# Designing an antibody Fv against a glutaredoxin domain

The target is a eukaryotic glutaredoxin domain-containing protein: MPAVNPAKELVKENKAIIFSATYCPYCRKAKDVLKSTGAKFKIVEVDVEKKGNELRKGLYSLTGRTSVPAVFVHGKFIGGCNDGPGVVPLQKKGKLVPLLKEAGAL

Starting binder, with heavy (HC) and light (LC) chains each numbered sequentially: VH: EVQLVQSGAEVKKPGESLKISCKGSGYTFTDYNIGWVRQMPGKGLEWMGIILPVNSEARYSPSFQGQVTISADKSISTAYLQWSSLKASDTAMYYCARLPYDGGIIAFDIWGQGTMVTVSS VL: DIQMTQSPSTLSASVGDRVTITCRASQSVYDNLAWYQQRPGKAPKLLIYKISSLESGVPSRFSGSGSGTEFTLTISSLQPDDFATYYCQHFDLLPPLFTFGQGTKVEIK

Co-folded model of the target and the binder:
């Protein structure tokens, strides 16, 4: 019985964080969008983490989704690549950079 | 139009090598993974592995690890499945299929027409 | 590894019938479940992903439901083009693993 959600802890510890899988093309695209802003962000590749299953369960508990990528800024889930709303639509609307600045990641 | 077009049917003998192909068109090839799926005559679908065209990394089903090689040439938008030494038990239909990982879509959305491989003495 | 078992293996039905196919997983599969249709001699076609989301161009007579370990594909009013074999599929992220059910053949009665 986990008393601590490891994904929640990582979200709390990082101003911007992406949960990703190395084999996921949309994870790569989301990382590229974040990199293009110049922001500092943590990357967690859940498919190579020793506690990957615990991270996946923690993400599901936080977001209601098992899919990657999952991006958090200032402790708030902002979606994946193209959904929920996602870094791509947020960048197109000019909203991604302000969120990152407000969080102190940029 | 998004398409995956596979190479033609093959008739081979045991011990021969074989490389079949799957060419993607109508989309950005490196934005998606390509999976390979086997269907033995009269049987169901079996996932064999995926290729990540962006970096040429392959991931295999445990049942097929070491049995085949999956690869891609992103410069010509083509994925490959190959055997170094065919067995009669490799007789099957082989499909390639495109895998989007966007928005929780973790399913094969576009399929090639299939390549029938027949291995007999 | 997660096993996916479909039931029934074969069913006979008439045009207009409501058809329900069940897919049972050996463990919880969260929301990573899809359904495919394979007509004789053709490649599979994606019908439903993420349990209940219809793929573009798929008729609304197809629907998916379920949670945990038990999932259903429903065809509300069977049409001539629906005589086919149907497969459920689970995706496991860690490691990446796609598991298909054994298939359900829907035959004309």
């Amino acid at each position: 019985m986990p008393a601590v959600n490891p994904a929640k802890e990582l979200v709390k510890e990082n101003k911007a964080i992406i949960f990703s899988a190395t084999y996921c093309p949309y994870c790569r695209k989301a990382k590229d969008v974040l990199k293009s802003t110049g922001a500092k962000f943590k990357i967690v590749e859940v498919d190579v983490e020793k506690k990957g299953n615990e991270l996946r369960k923690g993400l599901y508990s936080l977001t209601g989704r098992t899919s990657v990528p999952a991006v958090f800024v200032h402790g708030k889930f902002i979606g994946g690549c193209n959904d929920g709303p996602g870094v791509v639509p947020l960048q197109k609307k000019g909203k991604l950079v302000p969120l990152l600045k407000e969080a102190g990641a940029l | 139009e998004v398409q995956l077009v596979q190479s033609g049917a093959e008739v081979k003998k045991p011990g021969e090598s074989l490389k079949i192909s799957c060419k993607g068109s109508g989309y950005t090839f490196t934005d998606y993974n390509i999976g390979w799926v086997r269907q033995m005559p009269g049987k169901g679908l079996e996932w064999m592995g995926i290729i990540l065209p962006v970096n040429s990394e392959a991931r295999y089903s445990p049942s097929f690890q070491g049995q085949v090689t999956i690869s891609a040439d992103k410069s010509i938008s083509t994925a490959y499945l190959q055997w170094s030494s065919l067995k009669a038990s490799d007789t099957a239909m082989y499909y390639c299929a495109r895998l989007p990982y966007d928005g929780g879509i973790i399913a094969f959305d576009i399929w090639g027409q299939g390549t029938m491989v027949t291995v007999s003495s | 590894d997660i096993q996916m078992t479909q039931s029934p293996s074969t069913l006979s039905a008439s045009v207009g019938d409501r058809v329900t196919i069940t897919c049972r997983a050996s463990q919880s599969v969260y929301d990573n479940l899809a359904w495919y249709q394979q007509r004789p001699g053709k490649a599979p076609k994606l019908l439903i992903y993420k349990i209940s989301s219809l793929e573009s161009g798929v008729p609304s007579r197809f629907s998916g439901s379920g949670s945990g370990t038990e999932f259903t594909l429903t065809i509300s009013s069977l049409q001539p083009d629906d005589f086919a074999t149907y497969y459920c599929q689970h995706f496991d992220l860690l490691p990446p693993l796609f598991t298909f059910g054994q298939g359900t053949k829907v035959e004309i009665k």

All structures and binding outcomes here are computed predictions, with no experiment behind them.

## 1. HC V54F and LC L93I

HC Val54 rests against target Arg28, while LC Leu93 touches target Tyr23, Val46, Arg56 and Val68. Would you expect V54F with L93I to destabilise the complex?

No, the complex is predicted to be stabilised, and this mutant becomes the running best. Phe54 stays on Arg28, which gains a hydrogen bond from the HC Thr30 backbone. Ile93 keeps its backbone bond to Tyr23 but packs against only Arg56 and Val68. Neither replacement can be credited alone.

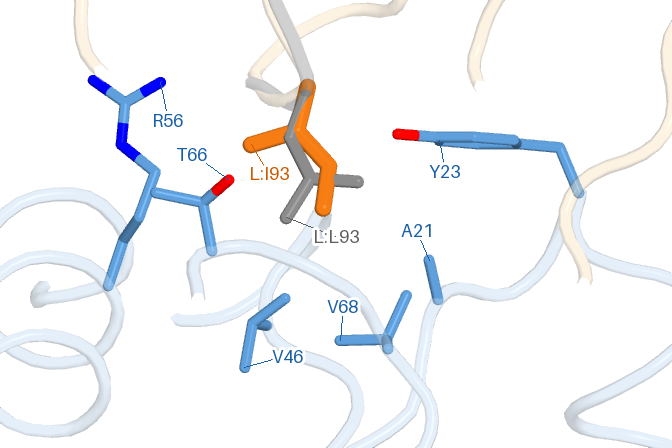
LC L93I is shown near target Tyr23, Arg56 and Val68, with the old side chain gray, the new orange and the target blue. Throughout, dashed lines are the polar contacts of just the one model drawn; only those that persist from model to model count as bonds in the text.

## 2. HC L52I

HC Leu52 lies against target Tyr23. Which word fits binding after L52I: stronger or weaker?

Stronger, by prediction, so the replacement is kept. Ile52 still meets Tyr23, while HC Thr30 loses its new bond. The contacts leave the gain unexplained, though isoleucine's shape may fit the ring better.

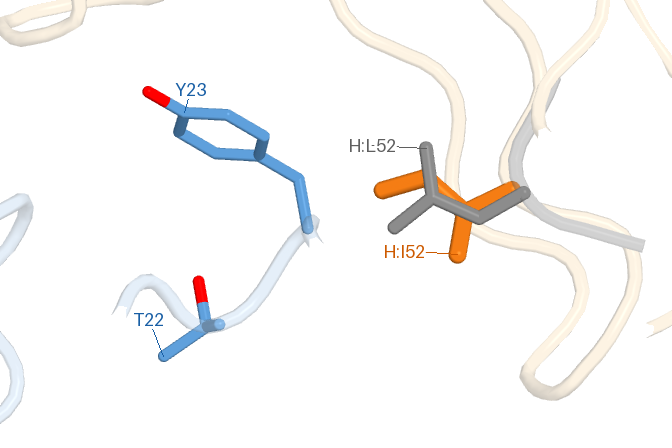
HC L52I appears beside target Thr22 and Tyr23.

## 3. LC Y30H

LC Tyr30 spans target Arg56, Tyr60 and Thr66. Is Y30H something I'd regret ordering?

Probably; predicted binding worsens, and Tyr30 stays. Histidine keeps Thr66 and hydrogen-bonds to Tyr60 but loses Arg56, suggesting that the larger ring's coverage is worth more than the added bond.

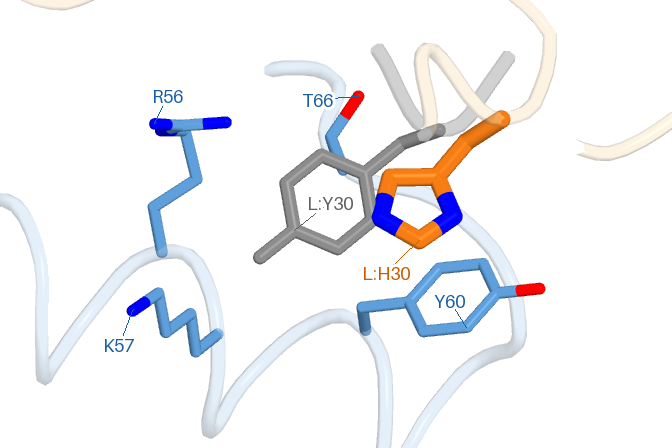
LC Y30H is drawn with target Arg56, Tyr60 and Thr66.

## 4. HC Y101F

HC Tyr101 covers target Tyr23, Cys24 and Pro25. Could you help me check whether Y101F beats the running best?

They are predicted to be on par, so Tyr101 remains. Phenylalanine covers the same residues, implying that the hydroxyl adds little on this largely nonpolar patch.

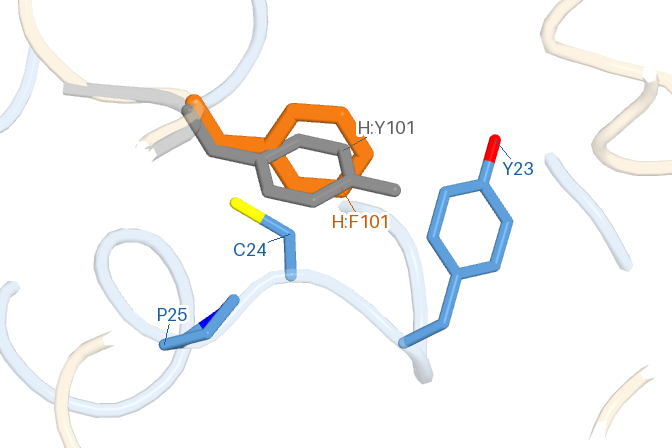
HC Y101F is shown with target Tyr23, Cys24 and Pro25.

## 5. HC Y101T and HC G104Y

HC Tyr101 sits on that patch, and HC Gly104 grazes target Ser67 and Asp83. Does Y101T with G104Y hurt binding?

Yes, modelled binding suffers, and both are dropped. Thr101 reaches only target Cys24, Tyr104 finds little to touch, and HC Asp102 lets go of target Asn82. Losing the ring at 101 is a plausible cause, but either replacement could be responsible.

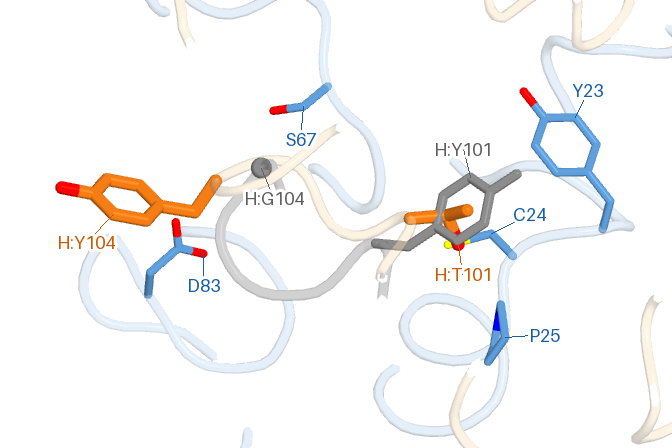
HC Y101T and G104Y appear with target Tyr23, Cys24, Pro25, Ser67 and Asp83.

## 6. LC P96Y

LC Pro96 leans on target Tyr23. Is it true that P96Y would impair recognition?

True, recognition is predicted to suffer, and the mutant is set aside. Tyr96 still touches Tyr23, but LC Ile93 loses its backbone bond to that residue. The bulky ring may shift the loop, at a cost that new contacts with target Val46 and Asn53 do not repay.

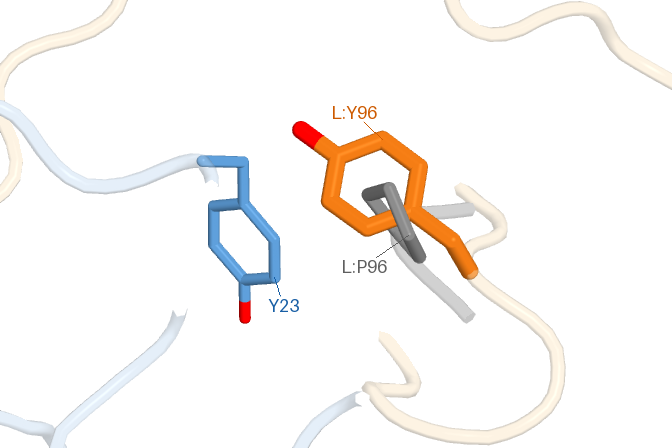
LC P96Y is drawn beside target Tyr23.

## 7. HC G104P

HC Gly104 only brushes target Ser67 and Asp83. Would you expect G104P to destabilise the complex?

Yes, the computed complex is less stable, so glycine stays. Proline adds no real contact, and packing is lost between HC Asp102 and target Asn82, and between LC Tyr30 and target Arg56. Since the mutant carrying G104Y also loses Asn82, this loop may need glycine's backbone freedom.

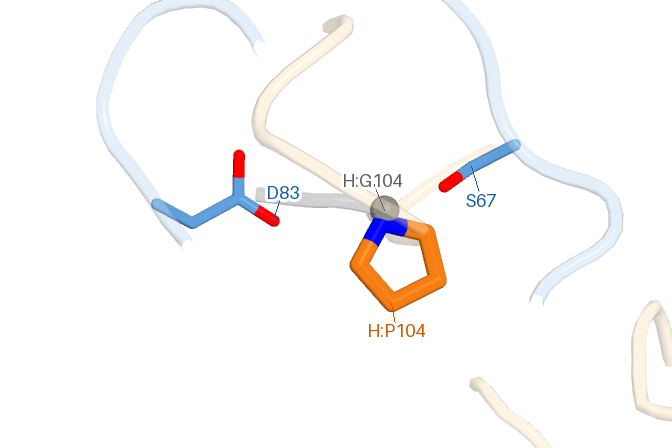
HC G104P is shown near target Ser67 and Asp83.

## 8. HC N55K

HC Asn55 has no lasting contact with the target. Pick the word for binding after N55K: stronger or weaker?

Stronger in the prediction, making this the running best. Lysine hydrogen-bonds to the target Thr22 backbone, probably thanks to its longer reach, and HC Asp31 gains a salt bridge to target Arg28. The gain comes despite HC Arg59 losing target Thr22, Tyr23 and Asp47.

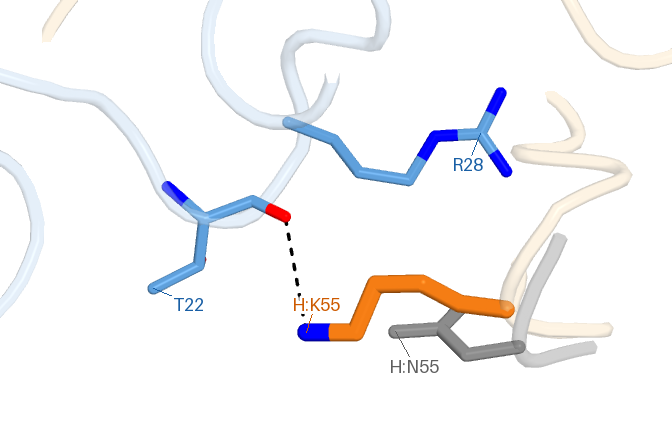
HC N55K appears with target Thr22 and Arg28.

## 9. HC Y101V and LC Y30E

HC Tyr101 covers target Tyr23 through Pro25, and LC Tyr30 meets target Arg56, Tyr60 and Thr66. Would I regret ordering Y101V with Y30E?

Probably; binding is expected to weaken, so neither is kept. Val101 loses Tyr23, and HC Asp102 parts from target Asn82. Glu30 forms a salt bridge with Arg56, but LC Asp92 loses its own, so the added charge seems merely to swap partners. The replacements' effects cannot be separated.

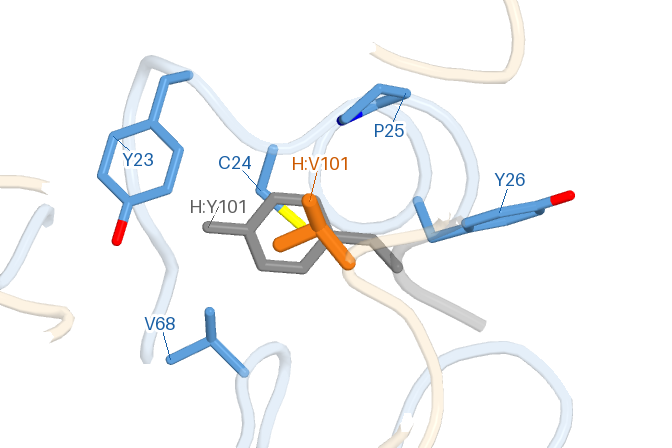
HC Y101V is drawn with target Tyr23, Cys24, Pro25, Tyr26 and Val68.

## 10. LC P95K and LC P96G

LC Pro95 has no consistent target partner, while LC Pro96 touches target Tyr23. My supervisor wants to know: is P95K with P96G better than the running best?

Yes, it is the better predicted binder, and both carry forward. Lys95 finds no partner and Gly96 hardly reaches Tyr23, so direct contacts do not explain it. Removing the prolines may let the loop resettle: LC Ile93 trades target Arg56 for Ser67, and LC Leu94 trades target Asp47 for Arg56. HC Arg59 also regains its bond to target Thr22.

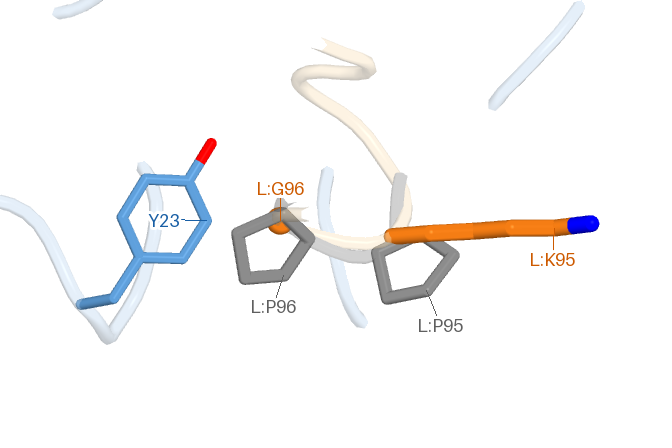
LC P95K and P96G are shown with target Tyr23.

## 11. HC N33F and LC L94F

HC Asn33 hydrogen-bonds to the target Tyr23 backbone and touches target Pro25. LC Leu94 lies against target Val46, Gly52, Asn53 and Arg56. Does N33F with L94F hurt binding?

Yes, predicted binding falls sharply, and both are discarded. Phe94 reaches target Leu55 and Leu59, but Phe33 packs without the hydrogen bond, and HC Asp31 loses its salt bridge to target Lys29. Those polar losses may explain the drop, though either ring could contribute.

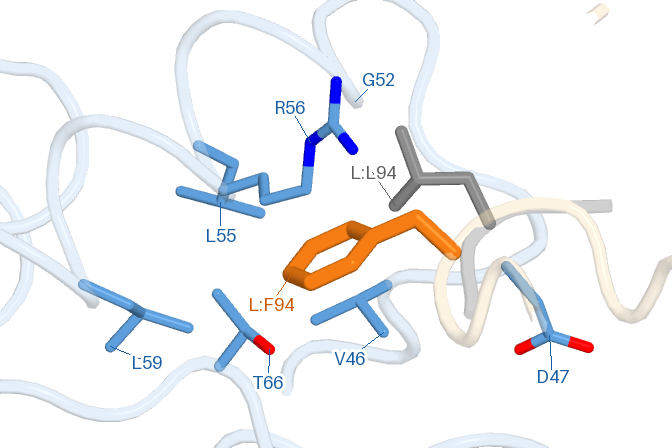
LC L94F appears among target Val46, Gly52, Leu55, Arg56 and Leu59.

## 12. HC F54W

HC Phe54 now touches target Tyr23, Cys24, Pro25 and Arg28. Suppose I say F54W would impair recognition: true?

Not true; modelled recognition holds steady, and Phe54 stays. Tryptophan meets only Pro25 and Arg28, so its extra bulk appears tolerated but unhelpful.

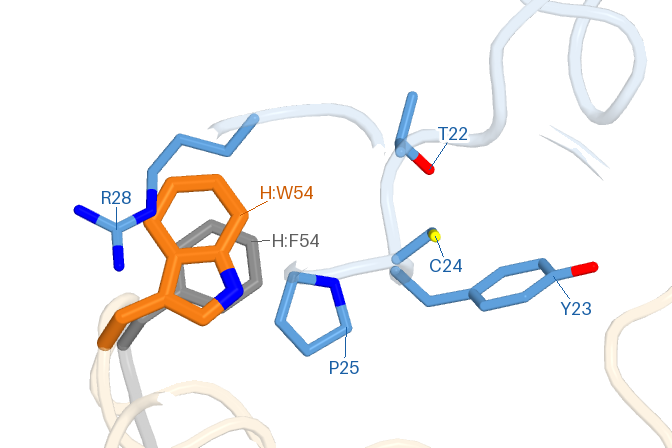
HC F54W is drawn with target Tyr23, Cys24, Pro25 and Arg28.

## 13. HC I106D

HC Ile106 rests on target Ser67. Would you expect I106D to destabilise the complex?

No, the prediction is a more stable complex, which becomes the running best. Aspartate scarcely touches Ser67, but LC Lys50 now hydrogen-bonds to it. Withdrawing a hydrophobic side chain may open this serine to a polar partner.

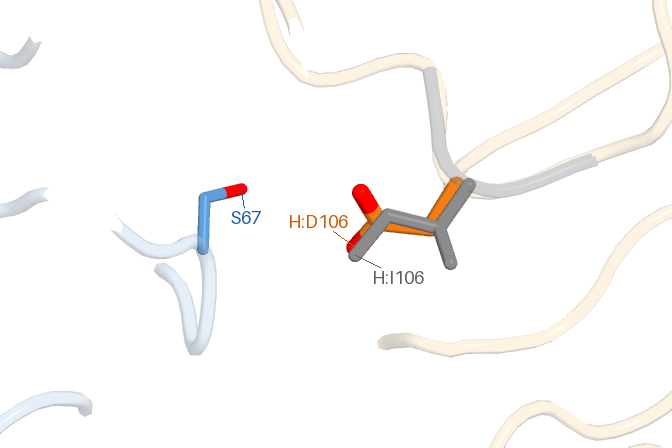
HC I106D is shown beside target Ser67.

## 14. HC K55N

HC Lys55 bonds to the target Thr22 backbone. Is binding stronger or weaker after K55N?

Weaker, as computed, so lysine remains. The restored asparagine has no stable contact and other contacts are unchanged, supporting the idea that lysine's reach to Thr22 matters.

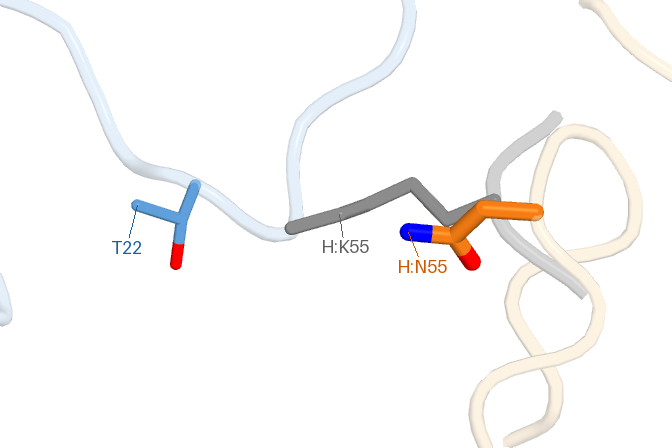
HC K55N appears next to target Thr22.

## 15. HC Y32F

HC Tyr32 now only skims target Pro25 and Tyr26. Is Y32F an order I'd regret?

Not really; predicted binding is about the same, and Tyr32 is retained. Phenylalanine just grazes Pro25, so the hydroxyl seems dispensable here.

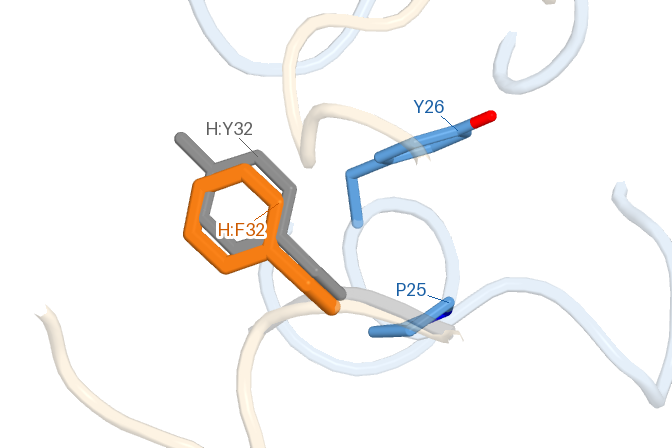
HC Y32F is drawn near target Pro25 and Tyr26.

## 16. HC N33Y and LC F91L

HC Asn33 contacts the target's Tyr23 backbone and Pro25, while LC Phe91 presses against Tyr23. Could you check for me whether N33Y with F91L outdoes the running best?

It is predicted to be a far poorer binder and is rejected. The antibody cannot be placed reliably, so there are no contacts to interpret. Both large drops involve an aromatic ring at HC 33, which suggests Asn33 matters, although no mutant changes it alone.

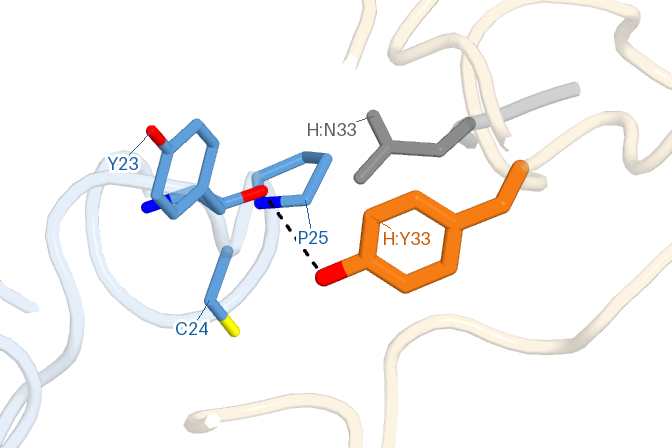
HC N33Y is shown with target Tyr23, Cys24 and Pro25.

## 17. LC L94I

LC Leu94 contacts target Val46, Gly52, Asn53 and Arg56. Does L94I hurt binding?

No, modelled binding is essentially unchanged, and Leu94 stays. Isoleucine keeps all but Asn53, suggesting this surface accepts either aliphatic shape.

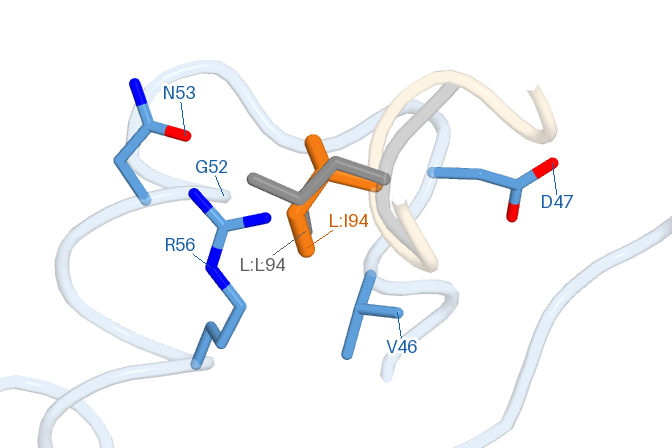
LC L94I appears with target Val46, Gly52, Asn53 and Arg56.

## What does this target want from a binder?

The overall best is mutant 13, predicted to bind far better than the start, with a confidently modelled interface. It carries HC L52I, V54F, N55K and I106D, plus LC L93I, P95K and P96G.

Its sequence: VH: EVQLVQSGAEVKKPGESLKISCKGSGYTFTDYNIGWVRQMPGKGLEWMGIIIPFKSEARYSPSFQGQVTISADKSISTAYLQWSSLKASDTAMYYCARLPYDGGIDAFDIWGQGTMVTVSS VL: DIQMTQSPSTLSASVGDRVTITCRASQSVYDNLAWYQQRPGKAPKLLIYKISSLESGVPSRFSGSGSGTEFTLTISSLQPDDFATYYCQHFDILKGLFTFGQGTKVEIK

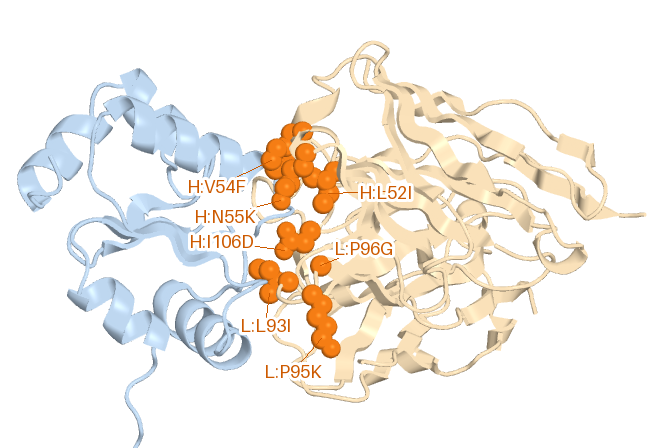
The final complex shows the target in pale blue, the binder in pale orange and the replaced side chains as orange spheres.

The predictions favor surrounding target Tyr23 through Pro25 with nonpolar side chains: HC Ile52, LC Phe91, and aromatic rings at HC 54 and 101. Hydrogen bonds anchor this stretch, with HC Asn33 and the LC Ile93 backbone holding Tyr23, and long, basic HC Lys55 and Arg59 reaching target Thr22.

Around that core, they favor LC Tyr30 across target Arg56, Tyr60 and Thr66, leucine or isoleucine at LC 94, and a polar setting for target Ser67, with aspartate at HC 106. Salt bridges join HC Asp31, HC Arg59 and LC Asp92 to target Lys29, Asp47 and Arg56 respectively, though those binder residues are never varied.

The predictions disfavor histidine at LC 30, tyrosine at LC 96, proline at HC 104 and a return to asparagine at HC 55. On the less certain evidence of paired replacements, they also argue against small side chains at HC 101 and, most sharply, aromatic rings at HC 33.